# Minibinder variants against an HD/PDEase domain-containing protein

Target, an HD/PDEase domain-containing protein: MKNKLKDLFQDLLDLIEDRALADKVVDVLTDAAEQGNWQPEDLEKIPFTLLTNTQGINLIEHTKAVTYASLGIADALEKAYKNLPYSINRDWLIAGGILHDVGKFIEIGRDENGNYIKSHRGKLLRHPISGAILAAHHGLGEEIQNIIANHAKEGEGRPQRIETVLIHQADFATFNPMVMMEKKILIT

Starting minibinder, 94 residues: GLSWTEKLDFLVEKAYRSNSEDIYEGLADLMVEAFNDEEYGKELQAEVDNVKDEGKIRTLIVAVEQYQSQEGSGMTKENKALAEKLLKKLEAKL

The two are predicted to dock like this:
């Protein structure tokens, strides 16, 4: 499990300067996947959401797309603004991006027929909450916990770190076209 | 506070302006209420019977389909039949 998750995220993990942080990110991913009773061969089959037809886009692909998109927004802001009025922590942005949906390993499960469903644990705790608990258990700082806990509706209208803001916008950008396709209102 | 129907109308209207995950999470919560409460179930059936706007119809289809997906084999026979009936009515309006 651990080696498979390292391989899947190696490109992004290599961008984290704090190597101890990178190790903790892998530990959180591994713990979540094991608690969800996933096997390594399952990881690239898990849909990234149950809220719309994902067209085969899996949780790993979505997580990486959000993280890369967040870095892209950060790079554009830093490049274009002469005096950026806030500071973006790149390690926290990458770690938060990788981990923002980590609770979905627990929130998404399978029924006896192999269909992907909302698990019992997912009905008790949404993934931003379970993900933040996992991050805290593995010793990630409260800044990263803020990103995970508040990246979705739980953070709407509340104080957020800049990294949380960027991840939320990237998450919206990747989700919106999928539901527009389902509604047949995306022009292709 | 807002009634169940007022909450539904609010979320469906916001779905015209923004197809955010948060809107569809709210719609999913309303579907859970409608499939687990007889009175909210009647309100949903009335909404499906009366809806004419294509955008609202397509939003309701997504919401009912996602309830089916999230519940999977855990759906009661009654709720499976209701969901299928609602989807047939909605699709027939397109």
């Amino acid at each position: 499990m651990k080696n498979k998750l390292k391989d899947l995220f190696q490109d992004l993990l290599d961008l984290i300067e704090d190597r101890a942080l990178a190790d903790k990110v892998v530990d959180v991913l591994t713990d979540a996947a094991e608690q969800g009773n996933w096997q390594p061969e399952d990881l690239e089959k898990i849909p990234f959401t149950l809220l719309t037809n994902t067209q085969g886009i899996n949780l790993i692909e979505h997580t990486k797309a959000v993280t890369y998109a967040s870095l892209g927004i950060a790079d554009a802001l830093e490049k274009a603004y002469k005096n950026l009025p806030y500071s973006i922590n790149r390690d926290w942005l990458i770690a938060g991006g990788i981990l923002h949906d980590v609770g979905k390993f627990i929130e998404i499960g399978r029924d006896e027929n192999g269909n992907y469903i909302k698990s019992h644990r997912g009905k008790l705790l949404r993934h931003p909450i379970s993900g933040a608990i996992l991050a805290a258990h593995h010793g990630l700082g409260e800044e990263i916990q803020n990103i995970i806990a508040n990246h979705a509706k739980e953070g709407e209208g509340r104080p957020q770190r800049i990294e949380t803001v960027l991840i939320h916008q990237a998450d919206f950008a990747t989700f919106n076209p999928m539901v527009m396709m389902e509604k047949k209102i995306l022009i292709t | 506070g807002l009634s169940w129907t007022e909450k539904l109308d609010f979320l469906v209207e916001k779905a015209y302006r923004s197809n955010s995950e948060d809107i569809y999470e709210g719609l999913a919560d309303l579907m859970v209420e409608a499939f687990n409460d007889e009175e909210y179930g009647k309100e949903l059936q009335a909404e499906v019977d009366n809806v004419k706007d294509e955008g609202k119809i397509r939003t309701l289809i997504v919401a009912v389909e996602q309830y089916q997906s999230q519940e999977g084999s855990g759906m009661t026979k009654e709720n499976k039949a209701l969901a299928e009936k609602l989807l047939k009515k909605l699709e027939a309006k397109l």

The target site combines hydrophobic side chains, on a loop (Leu50, Leu51) and a helix (Phe172, Phe175, Val179), with many charged ones. These include basic Lys104, Lys118, Lys123, Arg126, Lys153 and Lys183, and acidic Asp111, Asp171 and Glu182. The binder meets this surface with helices 2 and 4 and their adjoining loops.

All structures and changes in binding are computed, not measured. Each mutation is made in, and compared with, the incumbent, meaning the best design so far.

## Trial 1: Asn19Phe

If we introduce Asn19Phe, we see looser predicted binding. Asn19, in the loop before binder helix 2, rests against target Val179 and Met180 and hydrogen-bonds to Lys183. With phenylalanine, the binder cannot be placed reliably, so the new contacts are unknown. A large, wholly nonpolar ring may fit poorly here.

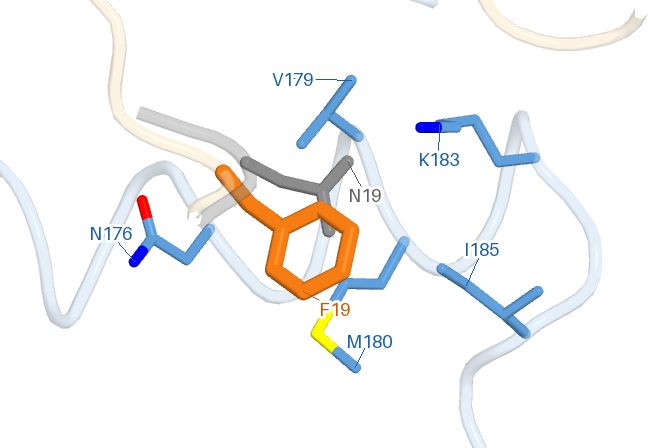
Asn19Phe near target Val179, Met180 and Lys183, with the old side chain gray, the new one orange and target residues blue. Dashes in these pictures mark polar contacts in a single prediction; the description keeps to bonds found in a majority of the models.

## Trial 2: Val62Tyr

In the presence of Val62Tyr, modelled binding appears diminished. Val62 on binder helix 4 lies against target Glu182, whereas the tyrosine variant yields no dependable arrangement of the complex. A space that suits compact valine plausibly lacks room for a phenol ring.

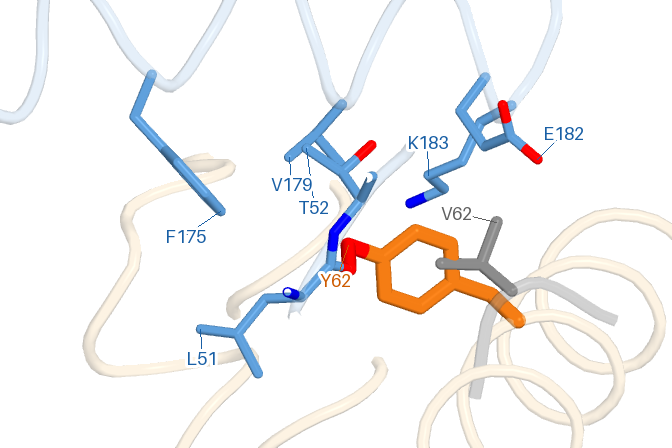
Val62Tyr with target Leu51, Phe175, Val179 and Glu182.

## Trial 3: Ser20Arg

Ser20Arg pushes predicted binding downward. The binder's loop residue Ser20 sits against target Phe172, and with arginine the docking becomes uncertain. A long, charged side chain may be hard to accommodate so close to the aromatic ring.

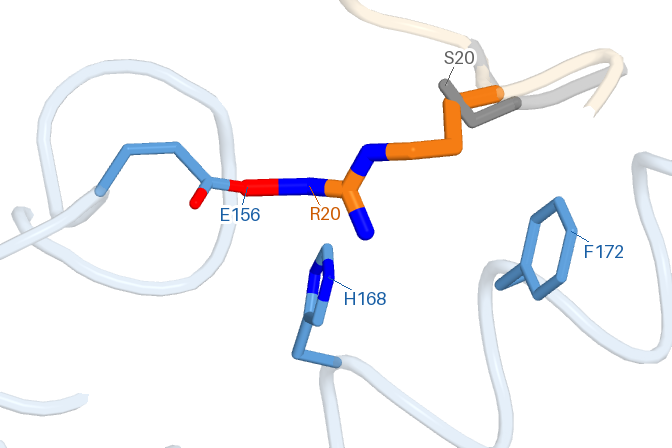
Ser20Arg with target Glu156, His168 and Phe172.

## Trial 4: Ser69Thr

When Ser69Thr is introduced into the incumbent, computed binding is essentially unchanged. Ser69 on binder helix 4 only grazes target Leu50, Tyr116 and Ile117, while threonine, with its extra methyl group, settles against Leu50. Binder Asn19 also trades its contact with target Met180 for a hydrogen bond to Asn176, with no evident net benefit.

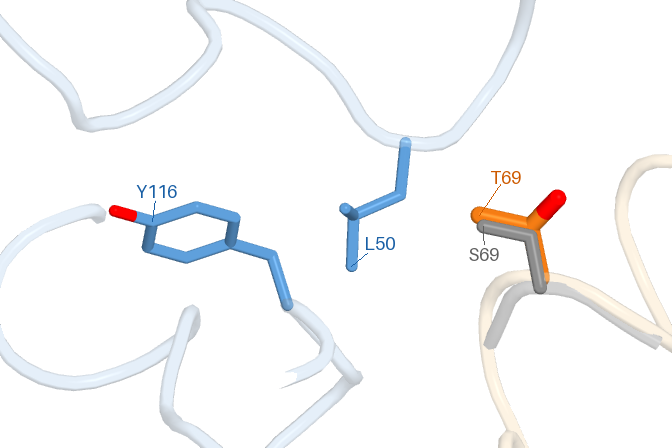
Ser69Thr beside target Leu50 and Tyr116.

## Trial 5: Arg58Glu

Introduce Arg58Glu and the prediction is no shift in binding. Arg58 on binder helix 4 leans on target Lys183, close to the like charge of Lys184. Glutamate might seem a better match, but it hardly reaches Lys183 and forms no salt bridge. Binder Asn19 again exchanges target Met180 for Asn176.

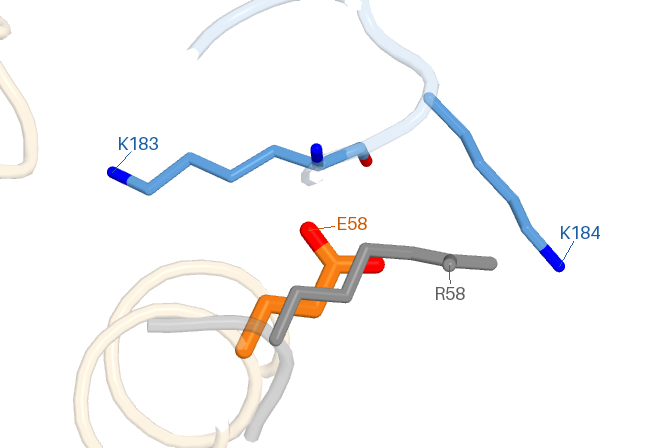
Arg58Glu beside target Lys183 and Lys184.

## Trial 6: Gly55Ile

Carrying Gly55Ile, the modelled complex appears as stable as the incumbent's. Position 55 of binder helix 4 only brushes target Lys183 with either residue, so the added hydrophobic bulk seems to find little to cover. The same shift of binder Asn19 recurs.

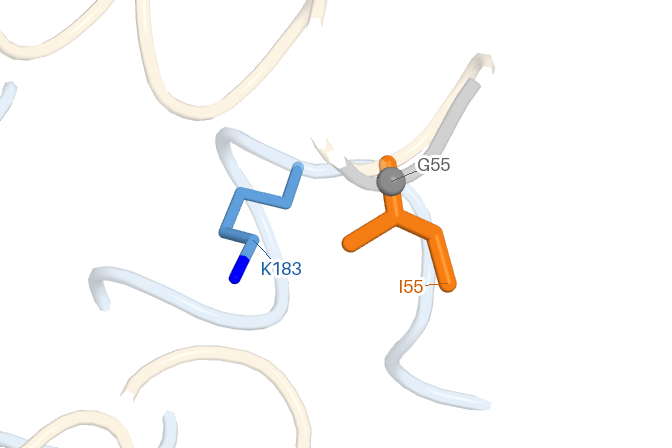
Gly55Ile near target Lys183.

## Trial 7: Arg58Ala

If we introduce Arg58Ala, predicted binding holds steady. Alanine still touches target Lys183 and removes the positive charge near Lys184, while binder Asn19 shifts as before. Positive, negative and neutral residues fare alike at position 58, suggesting that its charge matters little. The starting design remains the incumbent.

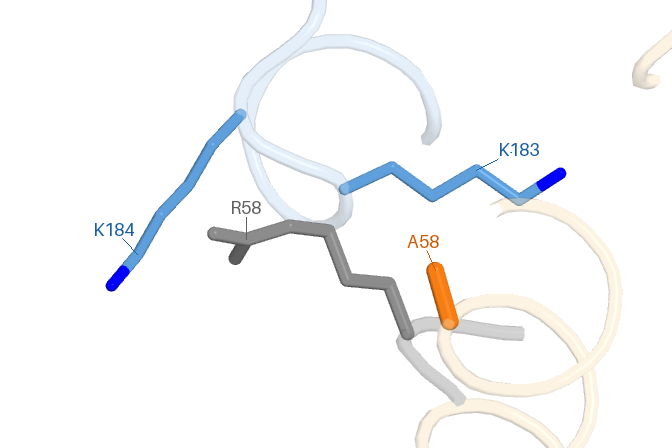
Arg58Ala beside target Lys183 and Lys184.

## Trial 8: Ser69Arg

In the presence of Ser69Arg, computed binding appears enhanced. Where serine makes only glancing contacts, arginine lies against target Thr52 and forms a salt bridge with Glu182. Binder Asn19 also gains contact with target Asn176, and binder Asp22 with target Phe172. Fuller engagement of the surface may explain the gain, though no single contact can be credited. Arg69 is carried forward.

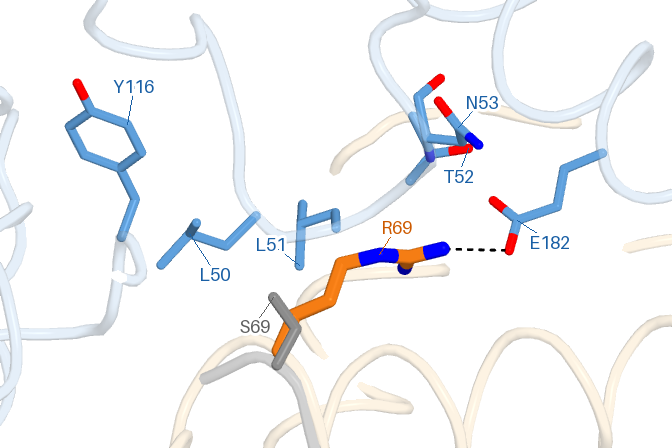
Ser69Arg with target Leu50, Thr52, Tyr116 and Glu182.

## Trial 9: Gly72Tyr

Gly72Tyr moves predicted binding downward. Gly72, in the loop after binder helix 4, skims target Asp111 and Ile117, and tyrosine finds no lasting partner. Binder Asp22 loses target Phe172, while binder Arg58 leaves target Lys184 and hydrogen-bonds to the Lys183 backbone. The loop may need glycine's backbone freedom, but the contacts do not settle the cause.

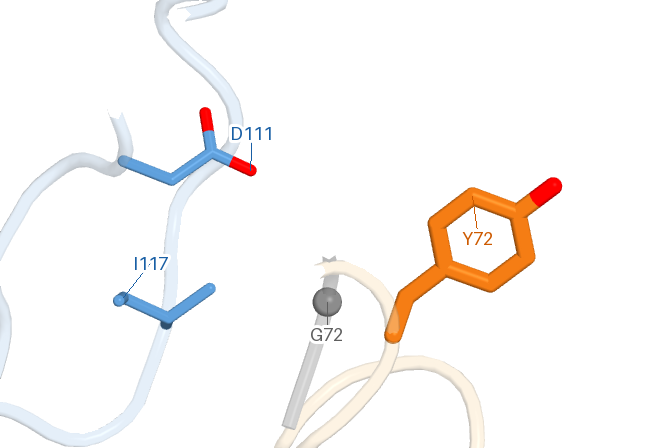
Gly72Tyr near target Asp111 and Ile117.

## Trial 10: Ser18Gln

When Ser18Gln enters the incumbent, modelled binding stays essentially the same. Neither residue makes a consistent target contact from this binder loop position, so one polar side chain probably just replaces another in solvent.

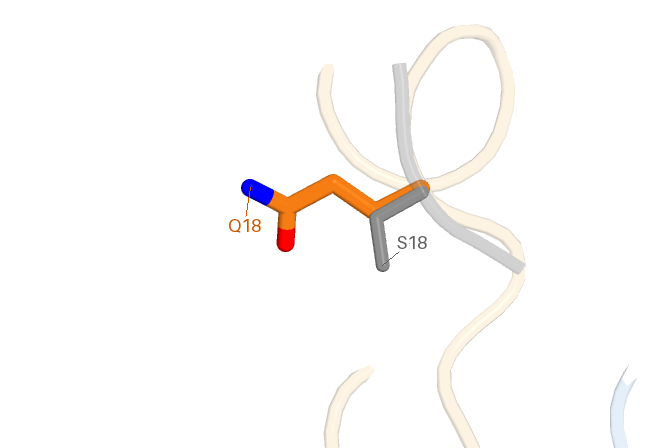
Ser18Gln, with no target residue close enough to draw.

## Trial 11: Asn19His

Introduce Asn19His and you get no shift in computed binding. In the incumbent, Asn19 touches target Asn176, Val179 and Met180 and hydrogen-bonds to Lys183. Histidine keeps Asn176 and Met180 and adds Ile185, but gives up Val179 and the hydrogen bond. That bond therefore seems replaceable, and a smaller, polar ring appears better tolerated than phenylalanine. Asn19 stays.

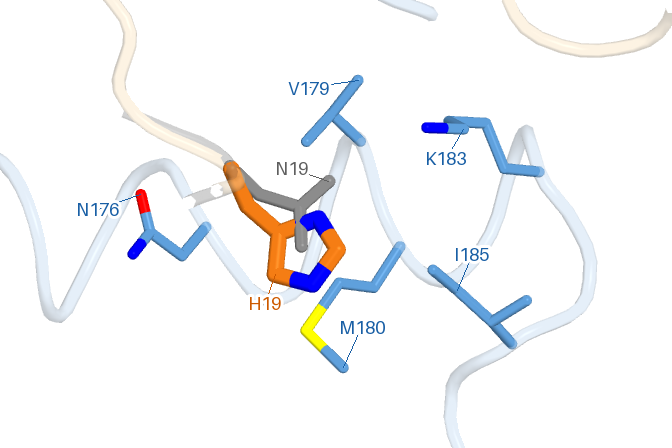
Asn19His with target Asn176, Val179, Met180, Lys183 and Ile185.

## Trial 12: Gln66Ala

Carrying Gln66Ala, the complex is predicted to be more stable than the incumbent's. Gln66 on binder helix 4 presses on target Leu51 and hydrogen-bonds to its backbone. Alanine keeps the packing without the bond, and binder Glu25 gains a salt bridge with target Lys118. A small methyl group may let the binder seat more comfortably against the loop. Ala66 joins Arg69 in the incumbent.

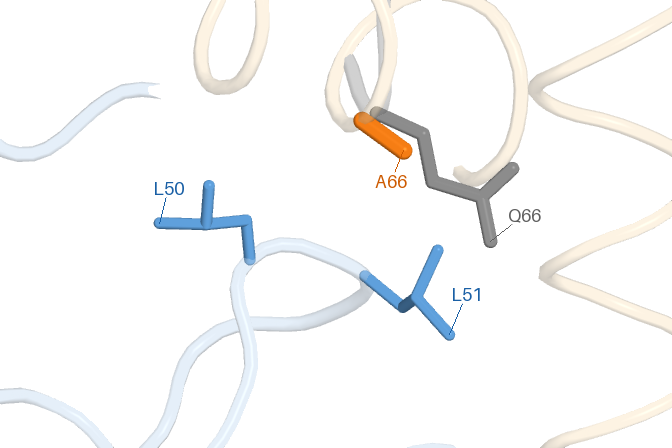
Gln66Ala beside target Leu50 and Leu51.

## Trial 13: Arg69Val

If we introduce Arg69Val, we see steady predicted binding. Binder Arg69 now touches target Leu50 and Thr52 and pairs with Glu182. Valine retains only Leu50, and binder Asn19 loses target Asn176. The salt bridge thus looks dispensable in this background. Leu50 contact is not a full explanation either, since threonine makes it without improving on serine. Arg69 is retained.

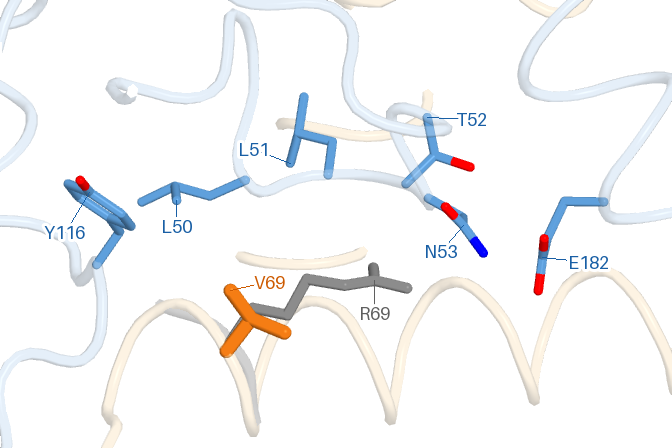
Arg69Val with target Leu50, Thr52 and Glu182.

## Trial 14: Glu65Arg

In the presence of Glu65Arg, modelled binding appears enhanced. Glu65 on binder helix 4 puts a negative charge close to target Glu182, whereas arginine forms a salt bridge with it. Turning repulsion into attraction is the likely reason. Elsewhere, binder Arg58 swaps contact with target Lys184 for a hydrogen bond to the Lys183 backbone, and binder Asn19 loses target Met180. Arg65 is carried forward.

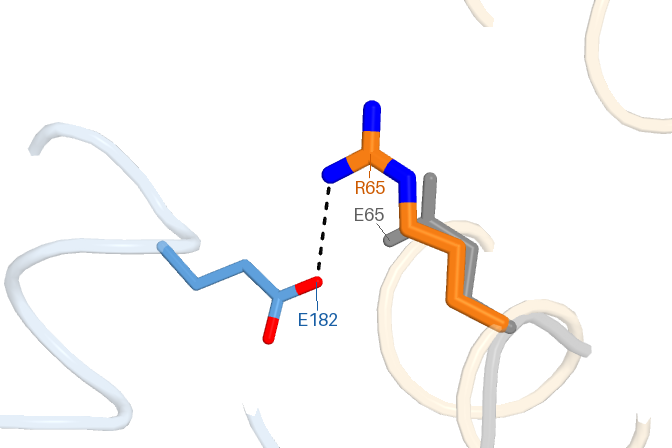
Glu65Arg beside target Glu182.

## Trial 15: Glu21Asp

Glu21Asp pushes computed binding neither up nor down. Glu21 on binder helix 2 lies against target Leu51 and Phe175 and pairs with Lys104, close to the like charge of Asp171. The shorter aspartate remains by Phe175 and Asp171 but loses Leu51 and the salt bridge, and binder Asp22 loses target Ala152. The contacts do not explain why these losses are tolerated. Glu21 stays.

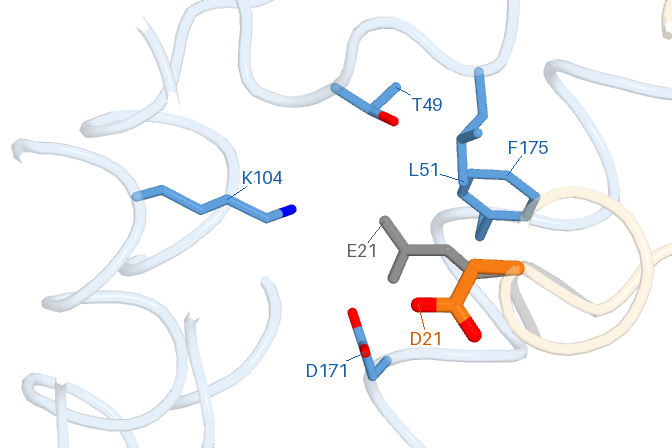
Glu21Asp with target Leu51, Lys104, Asp171 and Phe175.

## Trial 16: Ala66Leu

When Ala66Leu is introduced into the incumbent, predicted binding weakens. Both residues touch target Leu51, but with leucine, binder Glu25 comes against Leu51 and loses its salt bridge to target Lys118. Binder Asp22 also loses target Ala152. Since polar glutamine and nonpolar leucine both trail alanine, size probably matters more than polarity here. Ala66 is kept.

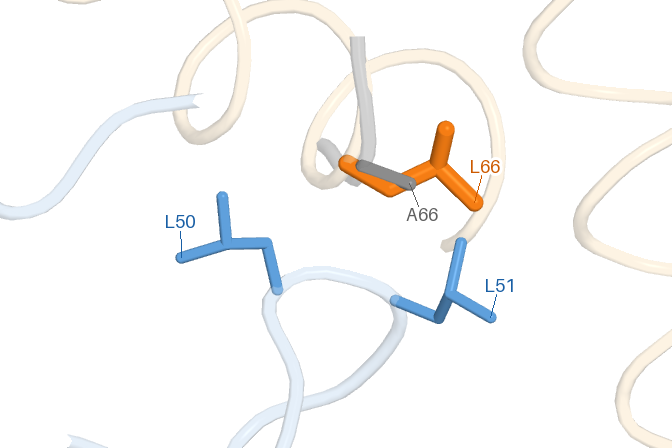
Ala66Leu beside target Leu50 and Leu51.

## The best design

The best variant is that of trial 14, Glu65Arg+Gln66Ala+Ser69Arg. It ranks far above the start in predicted binding, and its interface is modelled with confidence.

Final sequence: GLSWTEKLDFLVEKAYRSNSEDIYEGLADLMVEAFNDEEYGKELQAEVDNVKDEGKIRTLIVAVRAYQRQEGSGMTKENKALAEKLLKKLEAKL

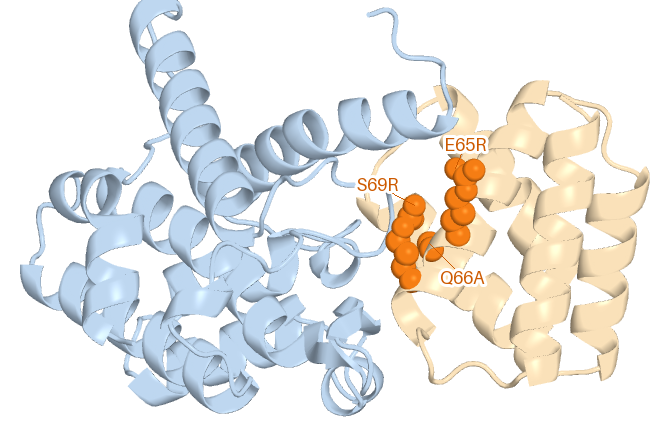
The whole final complex, with the target pale blue, the binder pale orange and the side chains of Glu65Arg+Gln66Ala+Ser69Arg as orange spheres.

## What this target wants from a binder

On binder helix 4, the predictions favor arginine over glutamate at position 65, opposite target Glu182, and a small side chain at 66, against target Leu51. At 69 they favor arginine over serine, although valine does about as well once Ala66 is present.

Around helix 2, the favored design places binder Asn19, Ser20, Glu21 and Tyr24 against the target's hydrophobic side chains, with histidine tolerated at 19 and aspartate at 21. Acidic binder residues meet the basic surface: Glu25 pairs with target Lys118 and Arg126, Asp29 with target Lys153, and Glu71, on helix 4, with target Lys123. Binder Tyr24 and Thr59 hydrogen-bond to target Lys183. These salt bridges and hydrogen bonds are modelled but not tested directly by mutation.

The predictions disfavor bulky replacements at several compact binder positions: phenylalanine at 19, arginine at 20, tyrosine at 62 or 72, and leucine or glutamine at 66. They are indifferent to the substitutions tried at 18, 55 and 58.